# Mutating a minibinder against Cys-tRNA(Pro)/Cys-tRNA(Cys) deacylase

The target is Cys-tRNA(Pro)/Cys-tRNA(Cys) deacylase from Micrococcaceae.

Target sequence: MSTAARTASPALQLLLETGIWHRVYTYDHKVSDQGFGYEAAEKLQIAPERIYKTLLVESSERELANAVVAVADMLNLKRLAAALGTKRVEMANPNVAQQKTGYVLGGISPLGQKTQLPIVVDASVEPHDTIWISGGRRGLSIEIRADDFLRITSATVADISR

Starting binder sequence: MTDLEIVEKILKDLYEELKKIGSKKERKKVIEDKEQYLLEYVQNSEKGKELYKFIKEVIELLLN

Co-folded model of the target and the binder:
Amino acid sequence: MSTAARTASPALQLLLETGIWHRVYTYDHKVSDQGFGYEAAEKLQIAPERIYKTLLVESSERELANAVVAVADMLNLKRLAAALGTKRVEMANPNVAQQKTGYVLGGISPLGQKTQLPIVVDASVEPHDTIWISGGRRGLSIEIRADDFLRITSATVADISR
Amino acid sequence: MTDLEIVEKILKDLYEELKKIGSKKERKKVIEDKEQYLLEYVQNSEKGKELYKFIKEVIELLLN
Repeated sequence: MSTAARTASPALQLLLETGIWHRVYTYDHKVSDQGFGYEAAEKLQIAPERIYKTLLVESSERELANAVVAVADMLNLKRLAAALGTKRVEMANPNVAQQKTGYVLGGISPLGQKTQLPIVVDASVEPHDTIWISGGRRGLSIEIRADDFLRITSATVADISR
Repeated sequence: MTDLEIVEKILKDLYEELKKIGSKKERKKVIEDKEQYLLEYVQNSEKGKELYKFIKEVIELLLN
């Protein structure tokens, strides 16, 4: 594996350093009115239920957290607030999401973020053997075993989709 | 289409949908659901920082 591949993103670097099985997928990214990771699903021919988007939220206490839900779903903010033990959450300001994670918008990965933030993963992840997540850049996706993903992120699993 | 054109289309479609809803309570729920959709969009859009303030301003007007 080339040195360039090892440094392509913090997420990829983490997986290489830990030796966790993964596959790297790339596609030619273009703006689309399909939204929210459906481009990856279409171009990689992967079911949208197997591709997970990473969303940043801010609690009423002004603490940031990651919610990881299938691109097929929307985040349930009330259930996420309950999972985090907070009264209310809202979608984070995109400037703050980019600054705190160290990733560009559209490429936010739950792996290798600049700031260590809590991660809640939707319960839909549990029946899957593997899932796809952002590799840290637009047009870069990573396939990873779901159990490895949950272990490496120490994520809380909860029903947070709608 | 550009990210702005996409967002503008979604907001125009929302406005047309709201004309069909008589209840203020139901309109508020539809607006808030669409706001969340748009805010998830901007976290996945390279132009999301520029679009965020615009979306928040339009949604506030619709809720008034």

All structures, and all judgments of whether a mutation strengthens, weakens or preserves binding, are computed rather than measured.

## Round 1: Q36W, Q43V, N44E, K49L

In the binder's second helix, Gln36 lies against the target's Met74 and Leu77 and hydrogen-bonds to Arg162 and the Leu75 backbone. Gln43 bonds to the target backbone at Leu56, Ala92 and Gly106, and Asn44 touches target Phe36. In the third helix, Lys49 rests on target Pro94 and Asn95.

This variant shows a large loss in predicted affinity against the starting design, which remains the current lead. The model cannot place it reliably. Losing both glutamines' side-chain hydrogen bonds is a plausible cause, though no mutation is isolated.

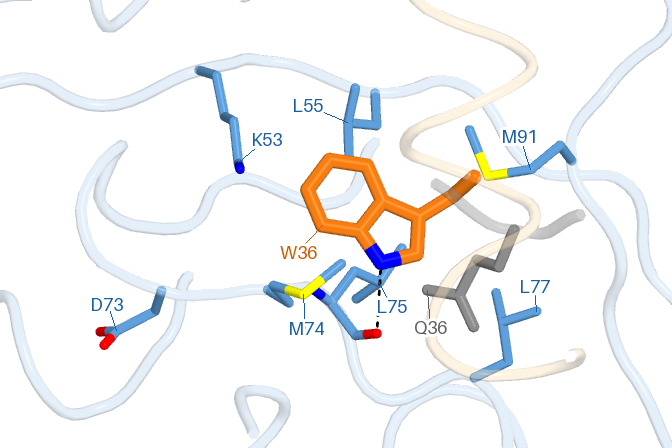
Q36W near target Met74, Leu75 and Leu77, with the old side chain gray, the new one orange and target residues blue. Only one of the repeated predictions is pictured each time, with dashes for its possible hydrogen bonds; the text goes by what most predictions agree on, which may be fewer bonds.

## Round 2: E40D

Binder Glu40, in the second helix, forms a salt bridge with target Lys53, hydrogen-bonds to the Leu75 backbone and lies against Leu55 and Met91.

Per the model, binding after E40D moves sharply downward relative to the current lead, and no dependable pose emerges. Aspartate keeps the charge but is one methylene shorter, so it probably cannot reach the same partners.

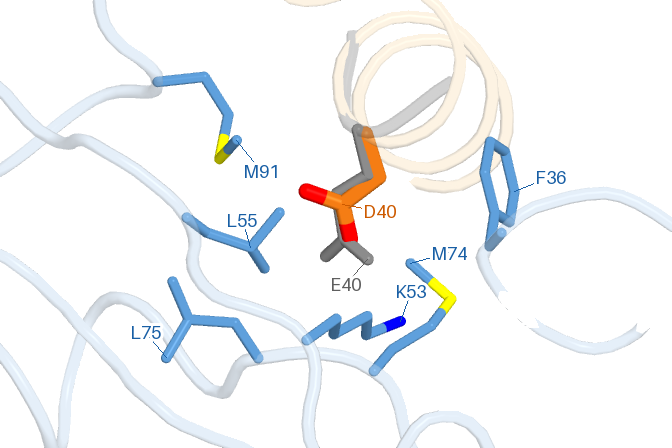
E40D laid onto the current lead's pose, near target Lys53, Leu55, Leu75 and Met91.

## Round 3: Q36D, Y37F, L39I, Y52D

Alongside Gln36, the binder's Tyr37 leans on target Met74 and its Leu39 on Met91. Tyr52, in the third helix, covers target Asn93 and Pro94.

Seemingly, this variant's predicted affinity is much lower than the current lead's, and its placement is uncertain. Y37F and L39I are chemically mild, so suspicion falls on the aspartates, which put short, charged groups where larger side chains meet nonpolar surface.

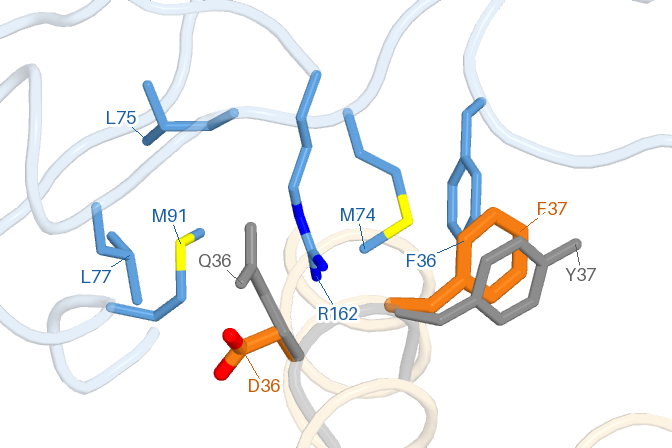
Q36D and Y37F laid onto the current lead's pose, near target Met74, Leu75, Leu77 and Arg162.

## Round 4: Q36R

Here only binder Gln36 changes, the residue that links target Met74, Leu75, Leu77 and Arg162.

In the prediction, Q36R appears to impair binding severely, leaving no trustworthy pose. Arginine cannot accept a hydrogen bond as glutamine does, and it would bring positive charge toward target Arg162. Either could explain the loss.

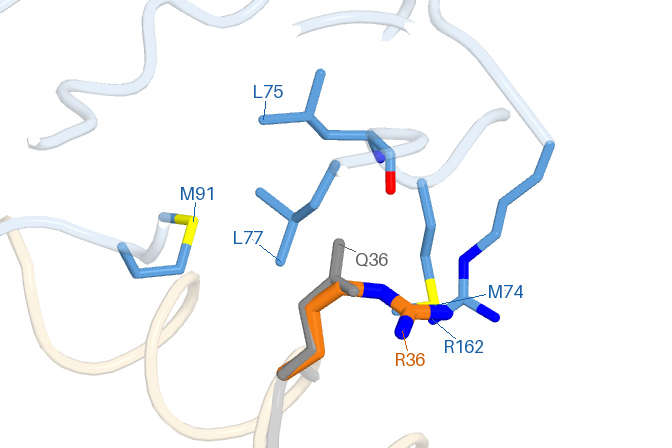
Q36R laid onto the current lead's pose, near target Met74, Leu75, Leu77 and Arg162.

## Round 5: E40P

Proline replaces binder Glu40, the mid-helix partner of target Lys53 and the Leu75 backbone.

The result is a steep loss in predicted affinity, with the binding position unresolved. Proline offers neither the salt bridge nor the side-chain hydrogen bond, and may also distort the helix that carries most of the interface.

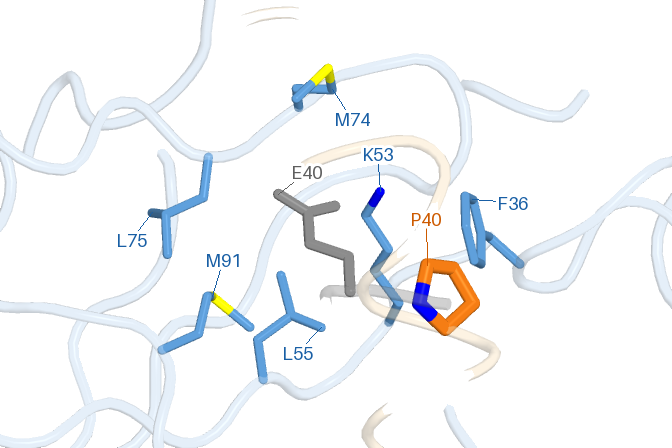
E40P laid onto the current lead's pose, near target Lys53, Leu55, Leu75 and Met91.

## Round 6: D3V, Q36H, E46M, G48K

Besides Gln36, this round changes binder Glu46, a loop residue salt-bridged to target Arg138. Asp3, in the first helix, only grazes target Val31, and Gly48, in the third, brushes Pro94 and Leu105.

Modelled binding moves far downward from the current lead, without a settled pose. Histidine may miss the hydrogen bonds of Gln36, methionine cannot form a salt bridge, and lysine may crowd position 48. These effects cannot be separated.

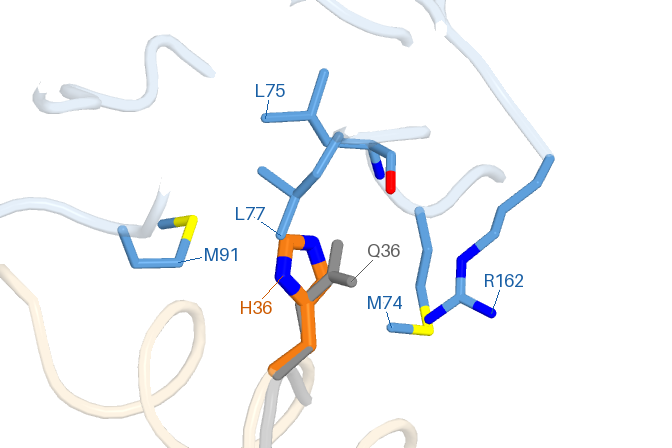
Q36H laid onto the current lead's pose, near target Met74, Leu75, Leu77 and Arg162.

## Round 7: D33I, Y37E, S45T, K49R

Binder Asp33, in the second helix, pairs with target Arg162, while Tyr37 contacts Met74. Ser45, in the loop, skims target Leu105, Gly106 and Arg138, and Lys49 meets Pro94 and Asn95.

The variant's computed affinity seems lower than the current lead's, and its pose is unreliable. Removing the acid beside Arg162 and putting a charge against Met74 are both plausible costs.

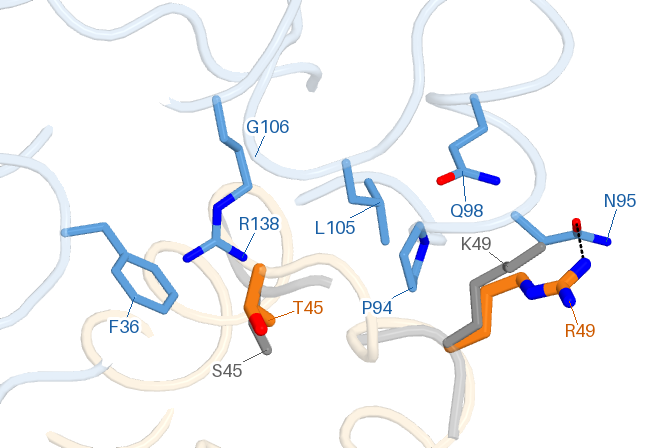
K49R and S45T near target Pro94, Asn95, Leu105 and Gly106.

## Round 8: K49V

Binder Lys49 lies against target Pro94 and Asn95 but forms no salt bridge.

K49V appears to improve predicted binding greatly, and the variant becomes the current lead. Val49 touches the same residues, so new partners do not explain the gain. A compact nonpolar group may suit the proline ring better than a flexible, charged one. Leucine and arginine were tried here only alongside other mutations, so their own effects are unknown.

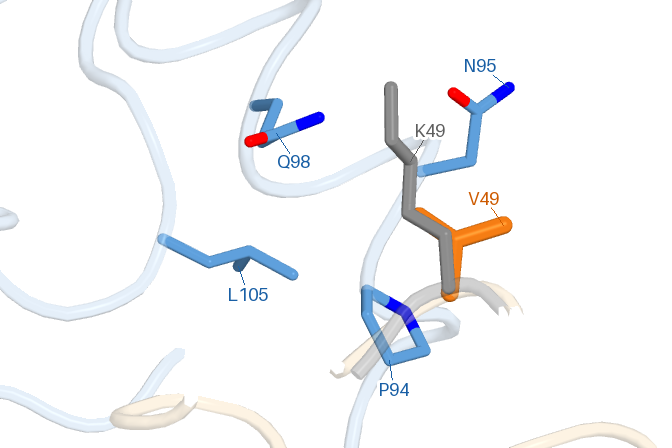
K49V near target Pro94, Asn95, Gln98 and Leu105.

## Round 9: M1F, E40Q, E46D, G48V

In the current lead, binder Glu40 keeps its Lys53 salt bridge and also touches target Met74. The other sites make only glancing contact with the target: Met1 with Val31, Ser32 and Asp33, Glu46 now with His29 and Leu105, and Gly48 with Pro94 and Leu105.

The variant shows a loss in predicted affinity. Phe1 stays peripheral, Asp46 gains a salt bridge to target Arg138 and hydrogen bonds to His29 and the Ser32 backbone, and Val48 settles against Pro94 and Leu105. However, Gln40 lacks the Lys53 salt bridge, and binder Gln36 leaves Met74, Leu75 and Arg162 for Glu90 and Met91. The added contacts apparently cannot offset this central disruption.

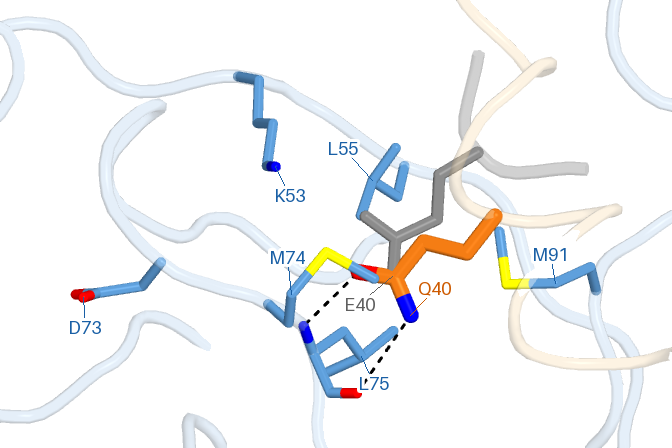
E40Q near target Lys53, Leu55, Met74, Leu75 and Met91.

## Round 10: E40Q

Alone, this mutation neutralizes binder Glu40, the partner of target Lys53, while preserving its length.

Per the model, binding moves downward relative to the current lead. Gln40 keeps the Leu75 backbone bond but loses Lys53 and Leu55. The pose shifts, binder Gln36 again turns toward Glu90 and Met91, and binder Lys29 approaches the like-charged target Lys78. The salt bridge probably holds the helix in register, and its loss could account for round 9 as well.

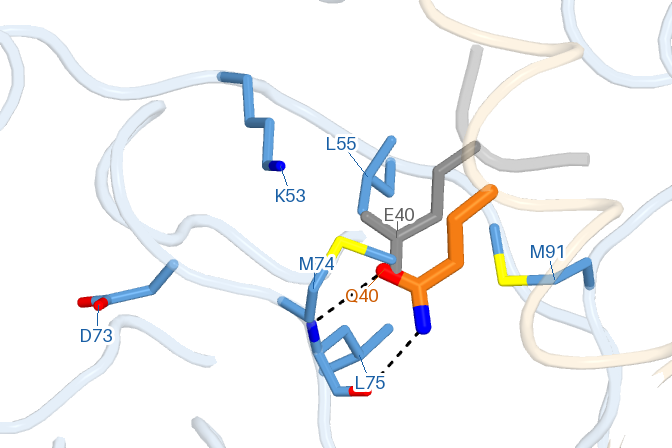
E40Q as a single mutation, near target Lys53, Leu55, Met74, Leu75 and Met91.

## Round 11: Y37I, L39A, N44Y, E46Q

Binder Tyr37, Leu39 and Asn44 rest on target Met74, Met91 and Phe36, respectively. Glu46 brushes His29 and Leu105.

Seemingly, predicted affinity is far lower than the current lead's. Ile37 and Ala39 still meet their methionines. Tyr44 spreads across target Phe36, Gly37 and Lys53 and makes a backbone hydrogen bond with Arg138, while Gln46 bonds to His29. Binder Val49, though, loses Pro94. Smaller side chains at 37 and 39 may cover the methionines poorly, or the tyrosine may unseat the binder.

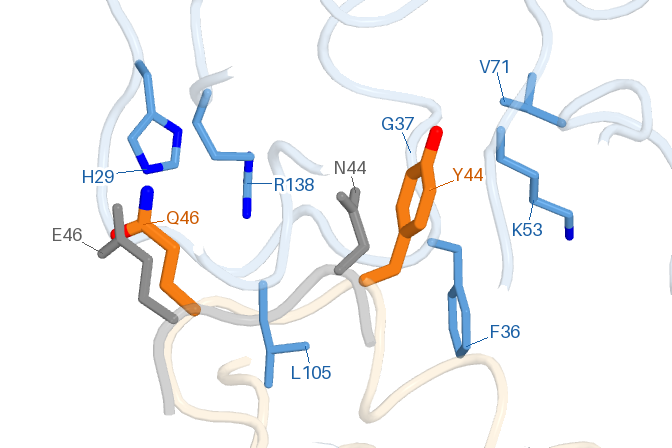
N44Y and E46Q near target His29, Phe36, Gly37, Lys53 and Arg138.

## Round 12: E46Q

This mutation removes the charge from binder Glu46, which sits loosely beside target His29 and Leu105.

E46Q appears to have essentially no effect on predicted binding, and the current lead is retained. Gln46 only skims Leu105 and Arg138. The charge seems dispensable, which points to the other mutations as the source of the loss in round 11.

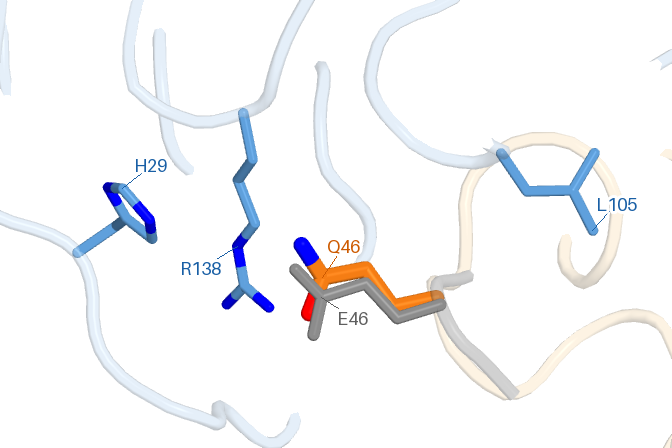
E46Q near target His29, Leu105 and Arg138.

## Round 13: E60K

Binder Glu60, late in the third helix, has no lasting contact with the target.

Predicted affinity is roughly at parity with the current lead, and the mutation is not carried forward. Lys60 also stays clear of the target, which probably explains why reversing the charge matters so little.

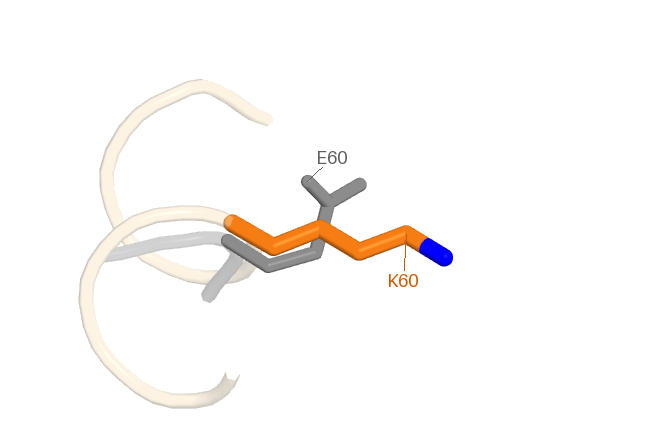
E60K, with no target residue near enough to draw.

## Round 14: M1F, Q36E, L39M, S45G

Binder Gln36 holds its contacts with target Met74, Leu75, Leu77 and Arg162, and Leu39 meets Met91. Met1 grazes the target loop around Asp33, and Ser45 grazes Leu105 and Gly106.

Modelled binding moves steeply downward. Glu36 forms a salt bridge with Arg162 and keeps Leu77, but loses Met74 and the Leu75 backbone bond. Met39 retains Met91, while Phe1 and Gly45 remain marginal. Glutamate lacks glutamine's hydrogen-bond donor, a likely cost, although Q36E is not tested alone.

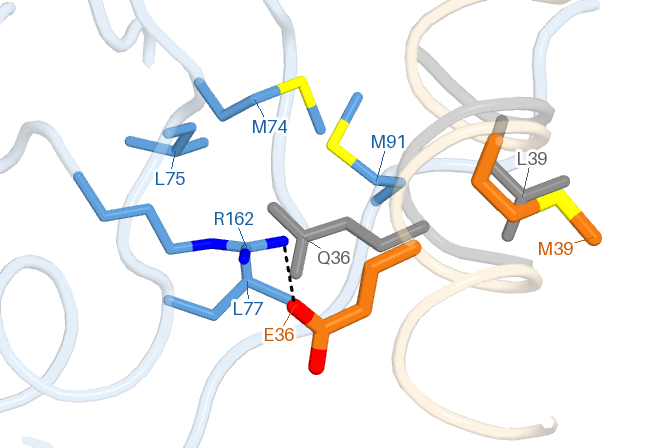
Q36E and L39M near target Met74, Leu75, Leu77, Met91 and Arg162.

## Round 15: Q43L

Binder Gln43 lies against target Leu56 and Met91 and hydrogen-bonds to the backbones of Leu56 and Ala92. Its own backbone bonds to Gly106.

The Q43L variant's computed affinity seems lower than the current lead's. Leu43 keeps the Gly106 bond and nestles against Leu55, Leu56 and Pro94, but cannot make the side-chain hydrogen bonds. Despite its nonpolar surroundings, this site probably needs a polar tip to satisfy the target backbone.

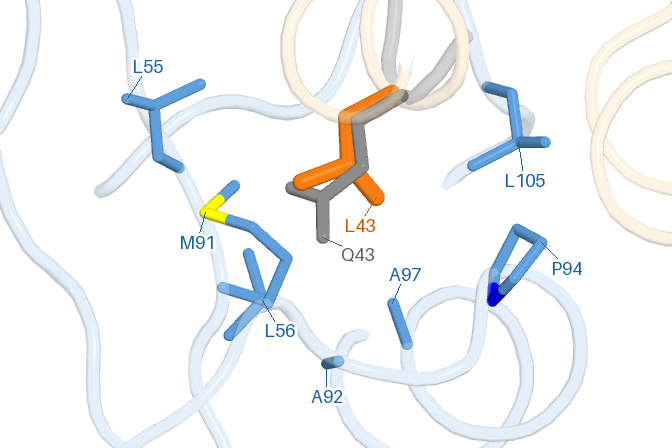
Q43L near target Leu55, Leu56, Met91, Ala92 and Pro94.

## Round 16: D33E, V42I, N44G, L63K

Binder Asp33 pairs with target Arg162, Val42 brushes Pro94 and Leu105, and Asn44 touches Phe36. Leu63, near the binder's end, makes no sustained contact.

Together these mutations appear to improve predicted binding, and the variant becomes the current lead. Glu33 keeps the salt bridge, Ile42 and Gly44 touch the target only lightly, and Lys63 stays away. Binder Glu40 gains packing against target Leu75, and Glu46 against Arg138. Gln43 adds Leu55 but gives up Met91 and its Ala92 bond. Removing the side chain at 44 may let the helix seat more closely, but no single mutation can be credited.

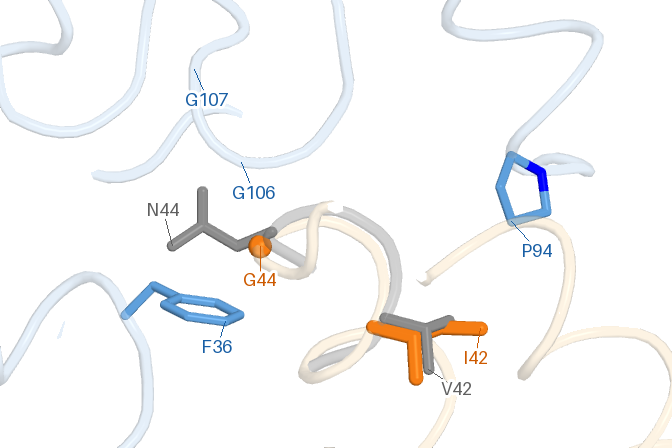
N44G and V42I near target Phe36, Pro94, Gly106 and Gly107.

## The resulting design

The best design carries K49V from round 8 and D33E, V42I, N44G and L63K from round 16. It is predicted to bind far better than the starting design, with a confidently modelled interface.

Final binder sequence: MTDLEIVEKILKDLYEELKKIGSKKERKKVIEEKEQYLLEYIQGSEKGVELYKFIKEVIELLKN

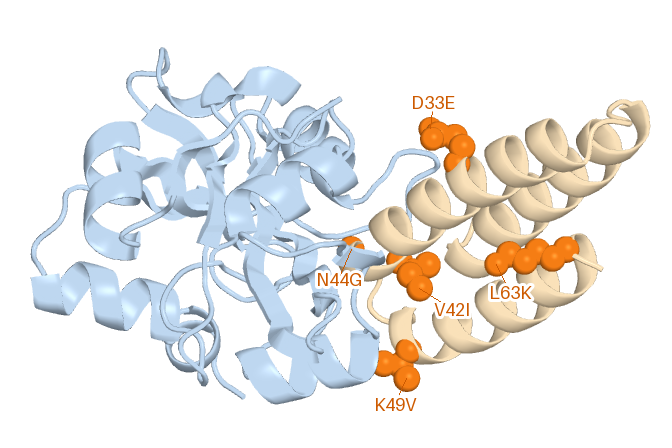
The final complex, with the target pale blue, the binder pale orange and side chains that differ from the start as orange spheres.

## What this target wants from a binder

The predictions favor a second helix anchored by three polar residues. Binder Glu40 seems to need both its length and its charge to engage target Lys53 and the Leu75 backbone. Gln36 offers a neutral amide to Leu75 and Arg162, and every variant replacing it fares much worse, though only arginine was tested alone. Gln43 supplies a polar tip for the Leu56 backbone, while its Ala92 bond looks expendable.

Around these anchors, the favored design has an acid at binder position 33 facing target Arg162, with Tyr37 on Met74, Leu39 on Met91 and Tyr41 on Gly35. Target Pro94 is covered by binder Tyr52 and by a compact nonpolar residue at 49, where valine gives the clearest predicted gain. Glycine at 44 is compatible with the best result, and the charges at 46 and 60 seem to matter little.

The predictions argue against shortening or neutralizing Glu40, putting proline in its place, placing a positive charge at 36, or trading the amide of Gln43 for a hydrophobic group. Extra contacts at the edge of the site do not make up for disturbing these anchors in any variant modelled here.